# Designing a nanobody against an anti-sigma factor antagonist

The target was an anti-sigma factor antagonist from Actinomycetota: MSFTTKVHTDDGVVTIRLTGELDSRSAPSLNEIIVEATESTVRRLVLLAEDLTYMSSAGLRCLVFAHQKLGRGVDIVLVGATPEVAETIRLTGFDRSLVMQGATER

The starting nanobody, numbered sequentially rather than by an antibody scheme, was: QWQLVESGGGLVQAGGSLRLSCTASGFTGSPDFEGWYRQTAGNEREWVAFIDDGGRTAYADSVKGRFTISRDNAKNTVYLQMNSLKPEDTAVYYCATNTDPDRVSLSWGQGTPVTVSS

Binding was never measured, and every structure and outcome here is a computed prediction.

1. The first candidate changed the binder's arginine 56 to phenylalanine in CDR2, where the arginine had rested against target Phe65. With this substitution, the nanobody was predicted to bind less strongly than the starting design, which remained the current lead. The variant could not be placed reliably on the target, but an aromatic neighbour was apparently not enough to make a ring suitable here.

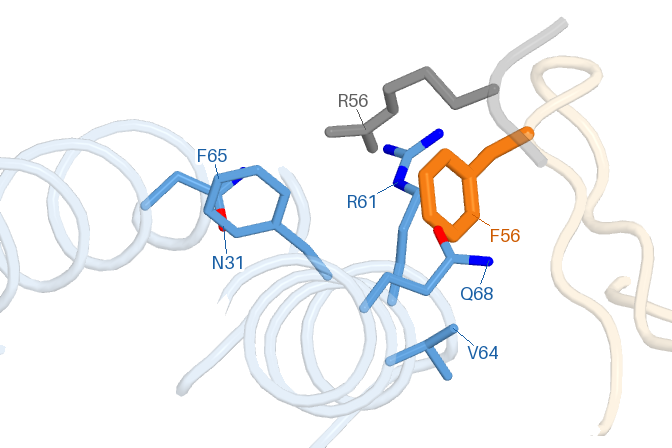
Arginine 56 to phenylalanine near target Phe65 and Gln68, with the old side chain gray, the new one orange and target residues blue. The close-ups each come from a single predicted structure, whose polar contacts are dashed; only those that persist from model to model count as bonds in the text.

2. Phenylalanine 50 to proline replaced a CDR2 ring that lay against target Arg61, Val64 and Phe65. The variant was expected to be less able to bind than the current lead. Its position on the target was uncertain. Proline probably covered less of this helical surface, and its lack of a backbone NH may have disturbed the binder's strand.

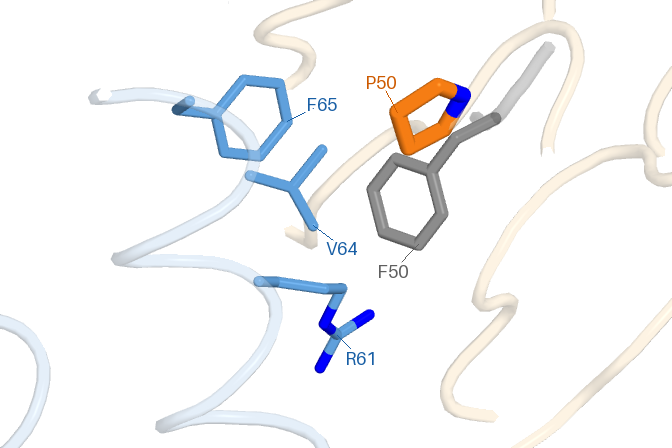
Phenylalanine 50 to proline, beside target Arg61, Val64 and Phe65.

3. This candidate combined phenylalanine 50 to tryptophan, aspartate 52 to glutamate and arginine 103 to phenylalanine. Both original CDR2 residues had touched target Arg61 and Phe65, with Phe50 also reaching Val64, while CDR3's Arg103 grazed target Tyr54 and Ser57. The predicted effect was to weaken binding greatly. No dependable pose emerged. Two enlarged neighbours may have crowded the target helix, although no substitution could be blamed individually.

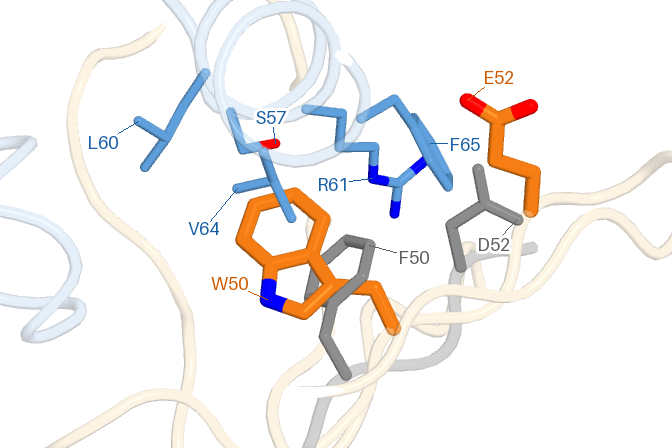
Phenylalanine 50 to tryptophan and aspartate 52 to glutamate, near target Arg61, Val64 and Phe65.

4. Aspartate 102 to glutamate lengthened a CDR3 residue that shared a backbone hydrogen bond with target Tyr54. The modelled complex seemed about as tightly bound, and the current lead was kept. Glu102 preserved that bond and added one to target Ser24, but lay near the negative charge of target Asp23. Attraction and repulsion may have cancelled.

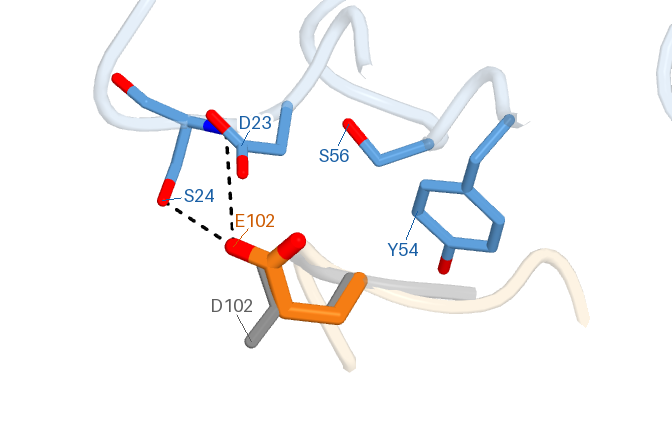
Aspartate 102 to glutamate, with target Asp23, Ser24 and Tyr54.

5. Arginine 56 to isoleucine, aspartate 100 to asparagine and valine 104 to leucine came together. In the binder, Arg56 had contacted target Phe65, Asp100 had brushed target Ser57, and Val104 had nestled among target Ser57, Thr88 and Thr92. Predicted binding trailed far behind that of the current lead. Without a trustworthy pose, the effects of removing two charges could not be separated from those of enlarging the valine.

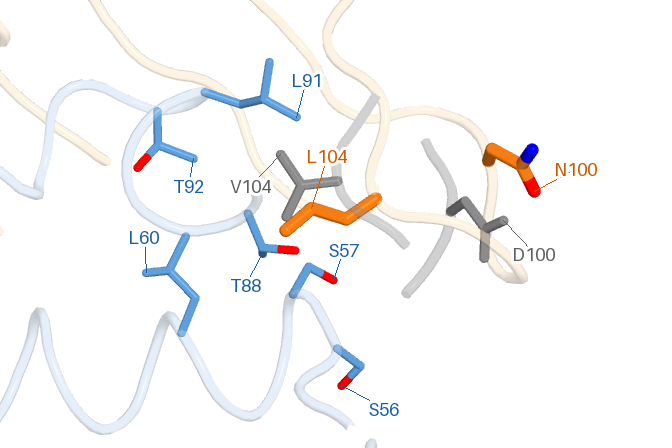
Valine 104 to leucine and aspartate 100 to asparagine, overlaid on the earlier design's pose near target Ser57, Thr88 and Thr92.

6. Aspartate 32 to asparagine accompanied arginine 103 to phenylalanine and valine 104 to leucine. CDR1's Asp32 had formed a salt bridge and a backbone hydrogen bond with target Arg61, plus a hydrogen bond to target Ser57, which both CDR3 residues also touched. Binding was expected to be much weaker than the current lead's. The new contacts were unresolved. Neutral asparagine cannot form a salt bridge, a plausible cost, although either accompanying substitution could have mattered too.

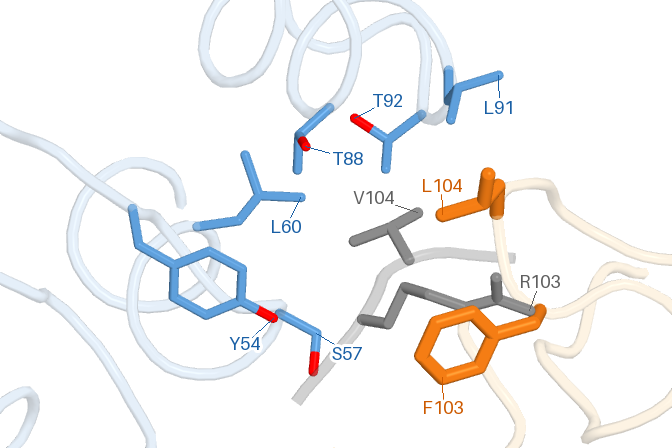
Valine 104 to leucine and arginine 103 to phenylalanine, overlaid on the earlier design's pose near target Tyr54, Ser57 and Thr92.

7. Within CDR3, this candidate changed aspartate 102 to methionine, arginine 103 to serine and leucine 106 to tyrosine. The aspartate had made the backbone bond with target Tyr54, the arginine had grazed target Tyr54 and Ser57, and the leucine had skimmed target Leu91 and Thr92. So edited, the nanobody was predicted to bind far less strongly. No reliable arrangement was found, so contacts could not explain the drop.

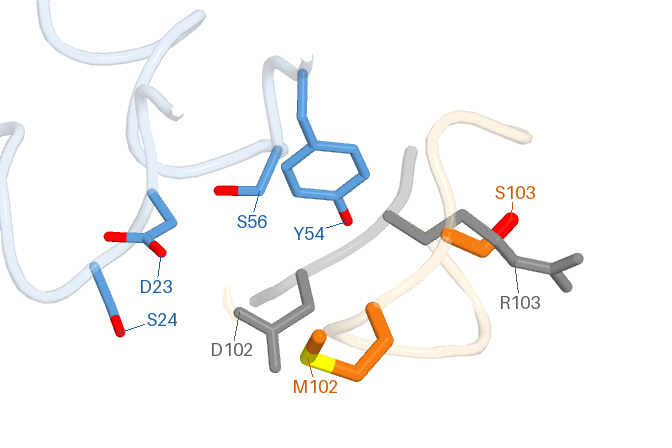
Aspartate 102 to methionine and arginine 103 to serine, near target Asp23, Ser24 and Tyr54.

8. Asparagine 98 to leucine altered a CDR3 residue in only marginal contact with target Ser57. The substitution was predicted to leave the nanobody less able to bind, and its placement was uncertain. Because so little direct contact was at stake, the polar asparagine may have served mainly to support the loop's shape.

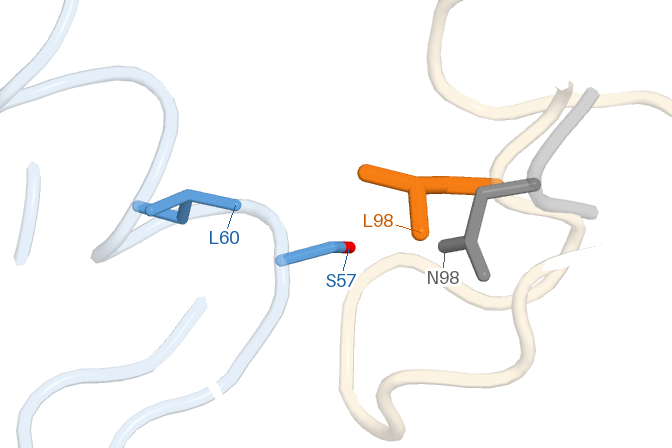
Asparagine 98 to leucine, with target Ser57 and Leu60.

9. Arginine 56 to threonine shortened the CDR2 side chain that leaned on target Phe65. What this did to computed binding was weaken it sharply. The pose could not be established. Since phenylalanine had also fared poorly here, the position seemed to benefit from arginine's flexible reach or its charge, and not simply from bulk.

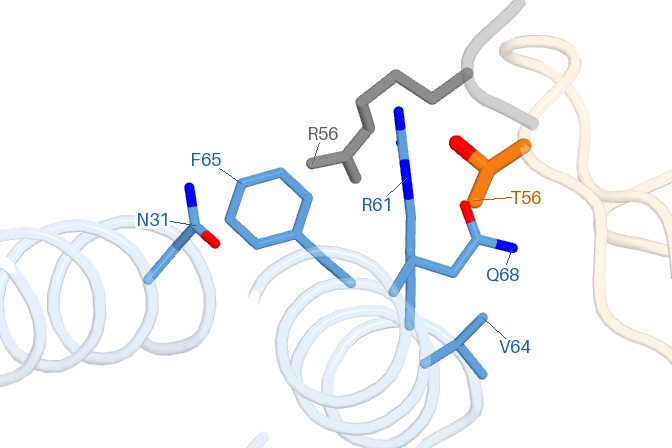
Arginine 56 to threonine, near target Arg61, Phe65 and Gln68.

10. Alanine 58 to arginine replaced a CDR2 methyl group tucked against target Phe65 and Gln68. The modelled complex seemed far more loosely bound and had no well-defined geometry. A long, charged side chain probably could not fit where the two proteins approached so closely.

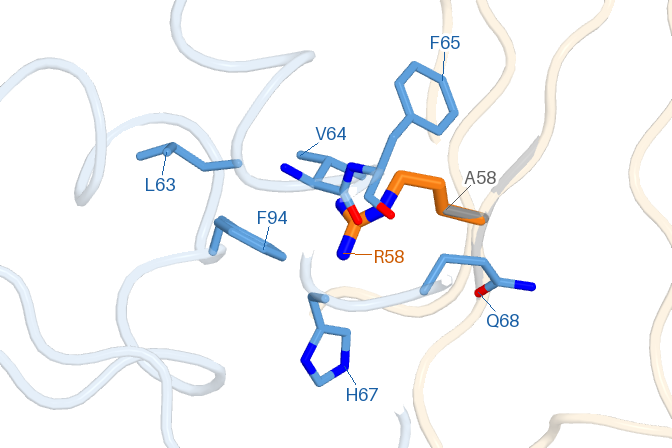
Alanine 58 to arginine, overlaid on the earlier design's pose near target Val64, Phe65 and Gln68.

11. Proline 101 to tyrosine changed a CDR3 residue that lightly touched target Ser56, Ser57 and Ala58. Predicted binding resembled that of the current lead, which stayed in place. Tyr101 made a backbone hydrogen bond with target Ser57, while binder Asp32 lost its backbone bond with target Arg61, suggesting a roughly even trade.

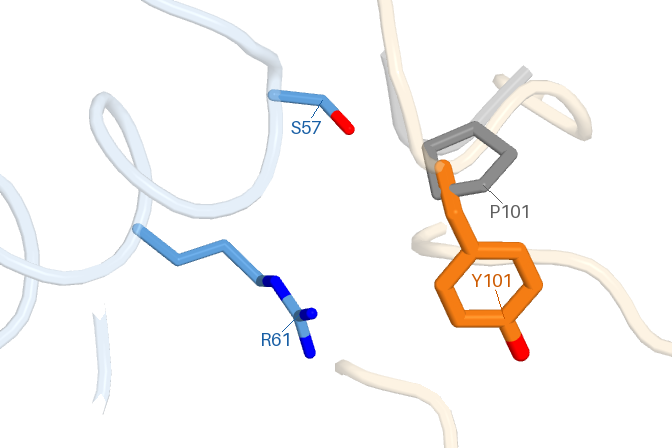
Proline 101 to tyrosine, with target Ser57 and Arg61.

12. Aspartate 100 to tyrosine put a ring at a CDR3 position that had only brushed target Ser57. For this variant, binding was expected to be far weaker than the current lead's. No credible pose was obtained, and the old contact was too slight to explain the loss. The aspartate may have helped organize the loop.

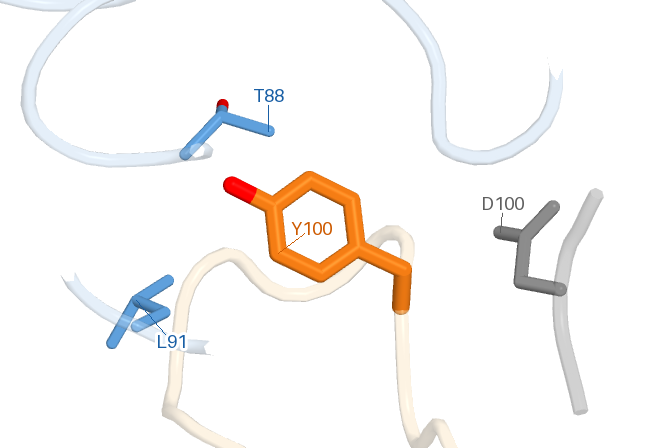
Aspartate 100 to tyrosine, overlaid on the earlier design's pose with target Thr88 and Leu91.

13. Aspartate 100 to phenylalanine replaced the same binder residue at the edge of target Ser57. With this change, the nanobody was predicted to bind much less strongly, again without a settled pose. Rings with and without a hydroxyl had fared alike, pointing to either their bulk or the loss of the carboxylate.

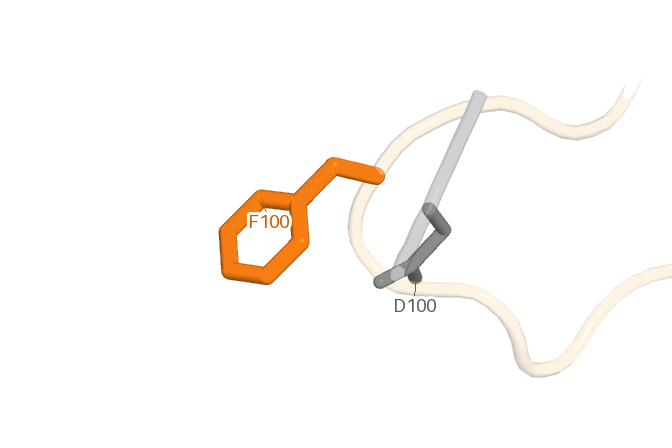
Aspartate 100 to phenylalanine, overlaid on the earlier design's pose, with no target residue near enough to draw.

14. Phenylalanine 50 to glutamate was combined with proline 101 to serine and aspartate 102 to glutamine. The ring had covered target Arg61, Val64 and Phe65, the proline had grazed target Ser56 through Ala58, and the aspartate had bonded with target Tyr54. The variant was expected to be far less able to bind, and its contacts were indeterminate. Placing a charge against a largely hydrophobic patch was a likely liability, though it was not tested alone.

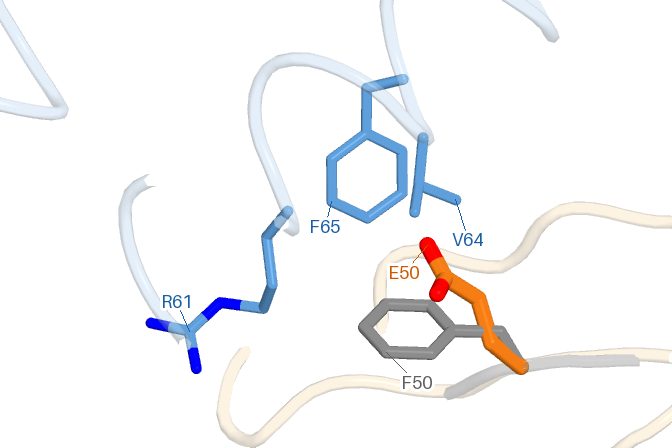
Phenylalanine 50 to glutamate, overlaid on the earlier design's pose beside target Arg61, Val64 and Phe65.

15. This candidate changed aspartate 52 to isoleucine, arginine 56 to tyrosine and aspartate 100 to leucine. The first two had met target Phe65, binder Asp52 had also touched target Arg61, and binder Asp100 had skimmed target Ser57. Their computed effect was to weaken binding severely. No pose could be trusted, but the result agreed with earlier losses on replacing the binder's Arg56 or Asp100 singly.

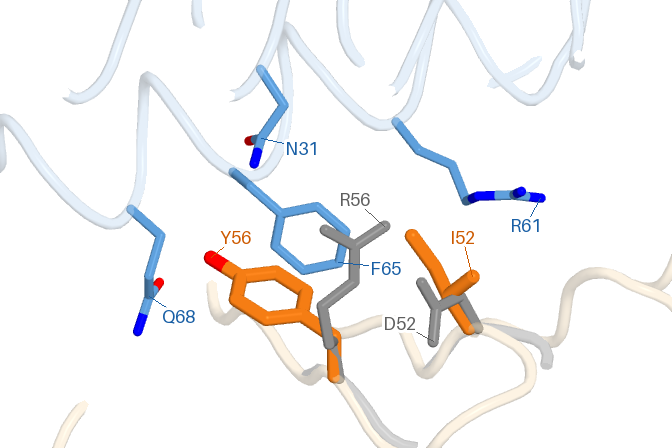
Aspartate 52 to isoleucine and arginine 56 to tyrosine, overlaid on the earlier design's pose near target Arg61 and Phe65.

16. Aspartate 32 to glutamate came with threonine 57 to alanine and aspartate 100 to glycine. The binder's Asp32 had bonded with target Ser57 and Arg61, its Thr57 had grazed target Phe65 and Gln68, and its Asp100 had brushed target Ser57. The predicted complex seemed much more loosely bound, with an uncertain arrangement. A longer acid might have misaligned the salt bridge, or glycine might have loosened CDR3.

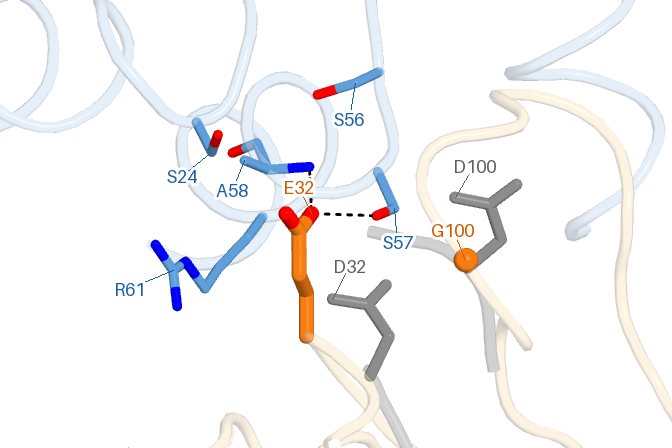
Aspartate 32 to glutamate and aspartate 100 to glycine, near target Ser57 and Arg61.

17. Aspartate 52 to tyrosine altered a CDR2 residue lying against target Arg61 and Phe65. Computed binding was close to that of the current lead, so the substitution was not kept. Tyr52 contacted target Arg61 and Val64, but binder Phe50 lost contact with target Arg61 and Phe65, and binder Asp32 lost its backbone bond with Arg61. The new ring appeared merely to redistribute the packing.

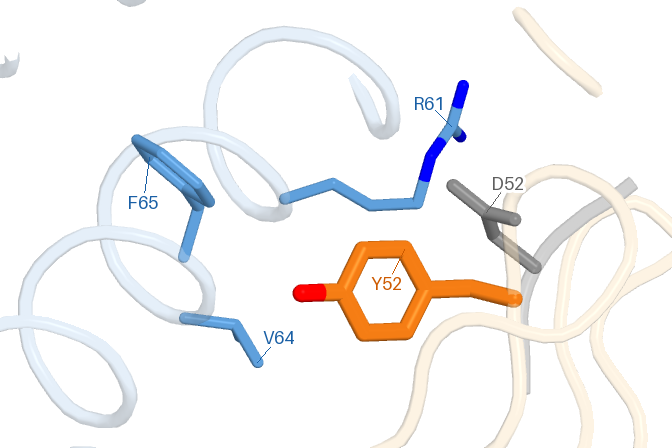
Aspartate 52 to tyrosine, with target Arg61, Val64 and Phe65.

18. Phenylalanine 33 to tyrosine added a hydroxyl to a CDR1 ring that rested on target Ser57. Binding was expected to be stronger, and this candidate became the current lead. Tyr33 itself only lightly touched target Ser57, Arg61, Thr92 and Phe94. Elsewhere, binder Glu46 met target Arg96, binder Thr57 gained a backbone hydrogen bond with target Gln68, and binder Asp61 hydrogen-bonded to target His67. The binder's Asp32 lost its backbone bond with target Arg61, and its Asp52 left target Phe65. The gain probably reflected a small reseating of the whole nanobody.

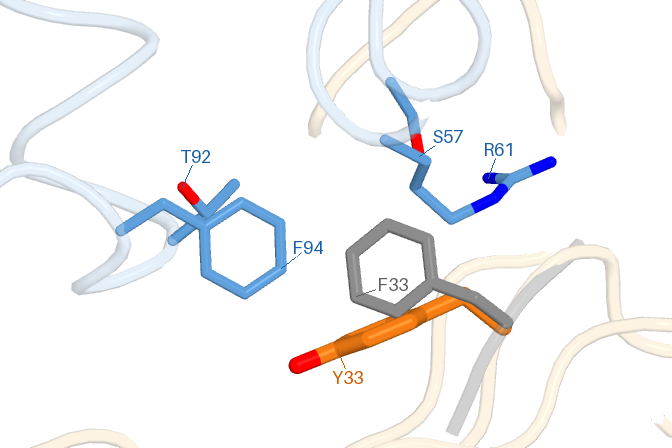
Phenylalanine 33 to tyrosine, with target Ser57, Arg61, Thr92 and Phe94.

19. With Tyr33 retained, this candidate changed proline 31 to phenylalanine, proline 101 to glutamate and aspartate 102 to glutamate. In the current lead, CDR1's Pro31 had no persistent target contact, while Pro101 touched target Ser24 and made backbone bonds with target Ser56, Ser57 and Ala58. Binder Asp102 bonded with target Ser24 and Tyr54 but sat near the like-charged target Asp23. So edited, the nanobody was predicted to bind far more strongly, and it became the current lead. Phe31 still made no lasting contact. Glu101 lay against target Ser56 and Ala58 and made backbone hydrogen bonds with Ser57, while Glu102 kept only the Tyr54 bond. Binder Lys64 gained a bond to the backbone of target Gln68, binder Val104 traded target Thr88 for Leu91, and binder Asp52 left target Arg61. A better-seated CDR3 with less repulsion from Asp23 may have helped. No single substitution could be credited, and Glu102 alone had made little difference in the starting design.

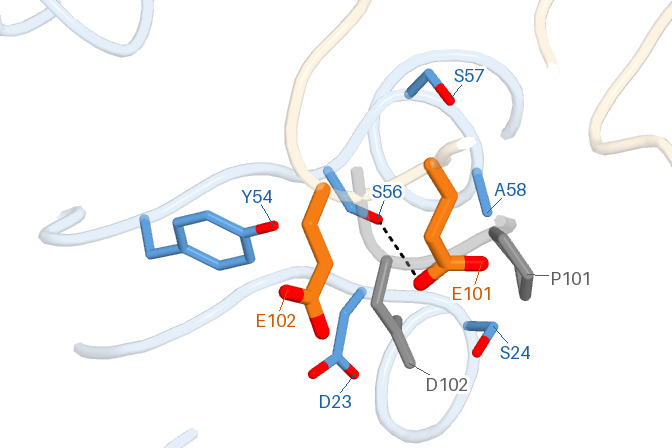
Proline 101 to glutamate and aspartate 102 to glutamate, near target Asp23, Tyr54, Ser56, Ser57 and Ala58.

The best design was candidate 19, which carried Phe31, Tyr33, Glu101 and Glu102. It had a confidently modelled interface and was predicted to bind far better than the starting nanobody.

Its sequence was: QWQLVESGGGLVQAGGSLRLSCTASGFTGSFDYEGWYRQTAGNEREWVAFIDDGGRTAYADSVKGRFTISRDNAKNTVYLQMNSLKPEDTAVYYCATNTDEERVSLSWGQGTPVTVSS

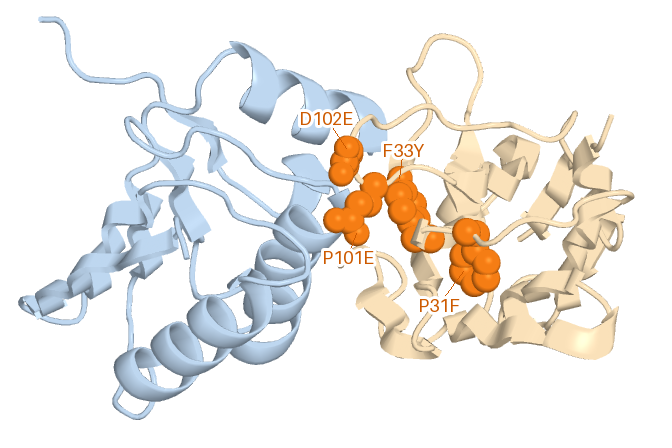
The whole final complex, with the target pale blue, the binder pale orange and side chains that differ from the start as orange spheres.

Overall, the predictions favored a binder that covered target Arg61, Val64, Phe65 and Phe94 with aromatic side chains, here Tyr33, Trp47 and Phe50. Around these, they favored aspartate at binder position 32 to pair with target Arg61, and a long arginine at 56 and a small alanine at 58 against target Phe65. In CDR3, they favored backbone hydrogen bonds with target Ser57 and Tyr54, supplied by glutamates at 101 and 102 that arrived together with Phe31, and retained a compact Val104 against target Leu91 and Thr92. The binder's framework also carried the modelled interface: Tyr37 met target Thr92, Glu46 paired with target Arg96, Asp61 engaged target His67 and Arg72, and Lys64 joined the CDR2 backbone in holding target Gln68.

The predictions disfavored proline at binder position 50, phenylalanine or threonine at 56, and arginine at 58. They also disfavored leucine at 98 and aromatic rings at 100, where small polar residues appeared worth keeping even though they scarcely reached the target.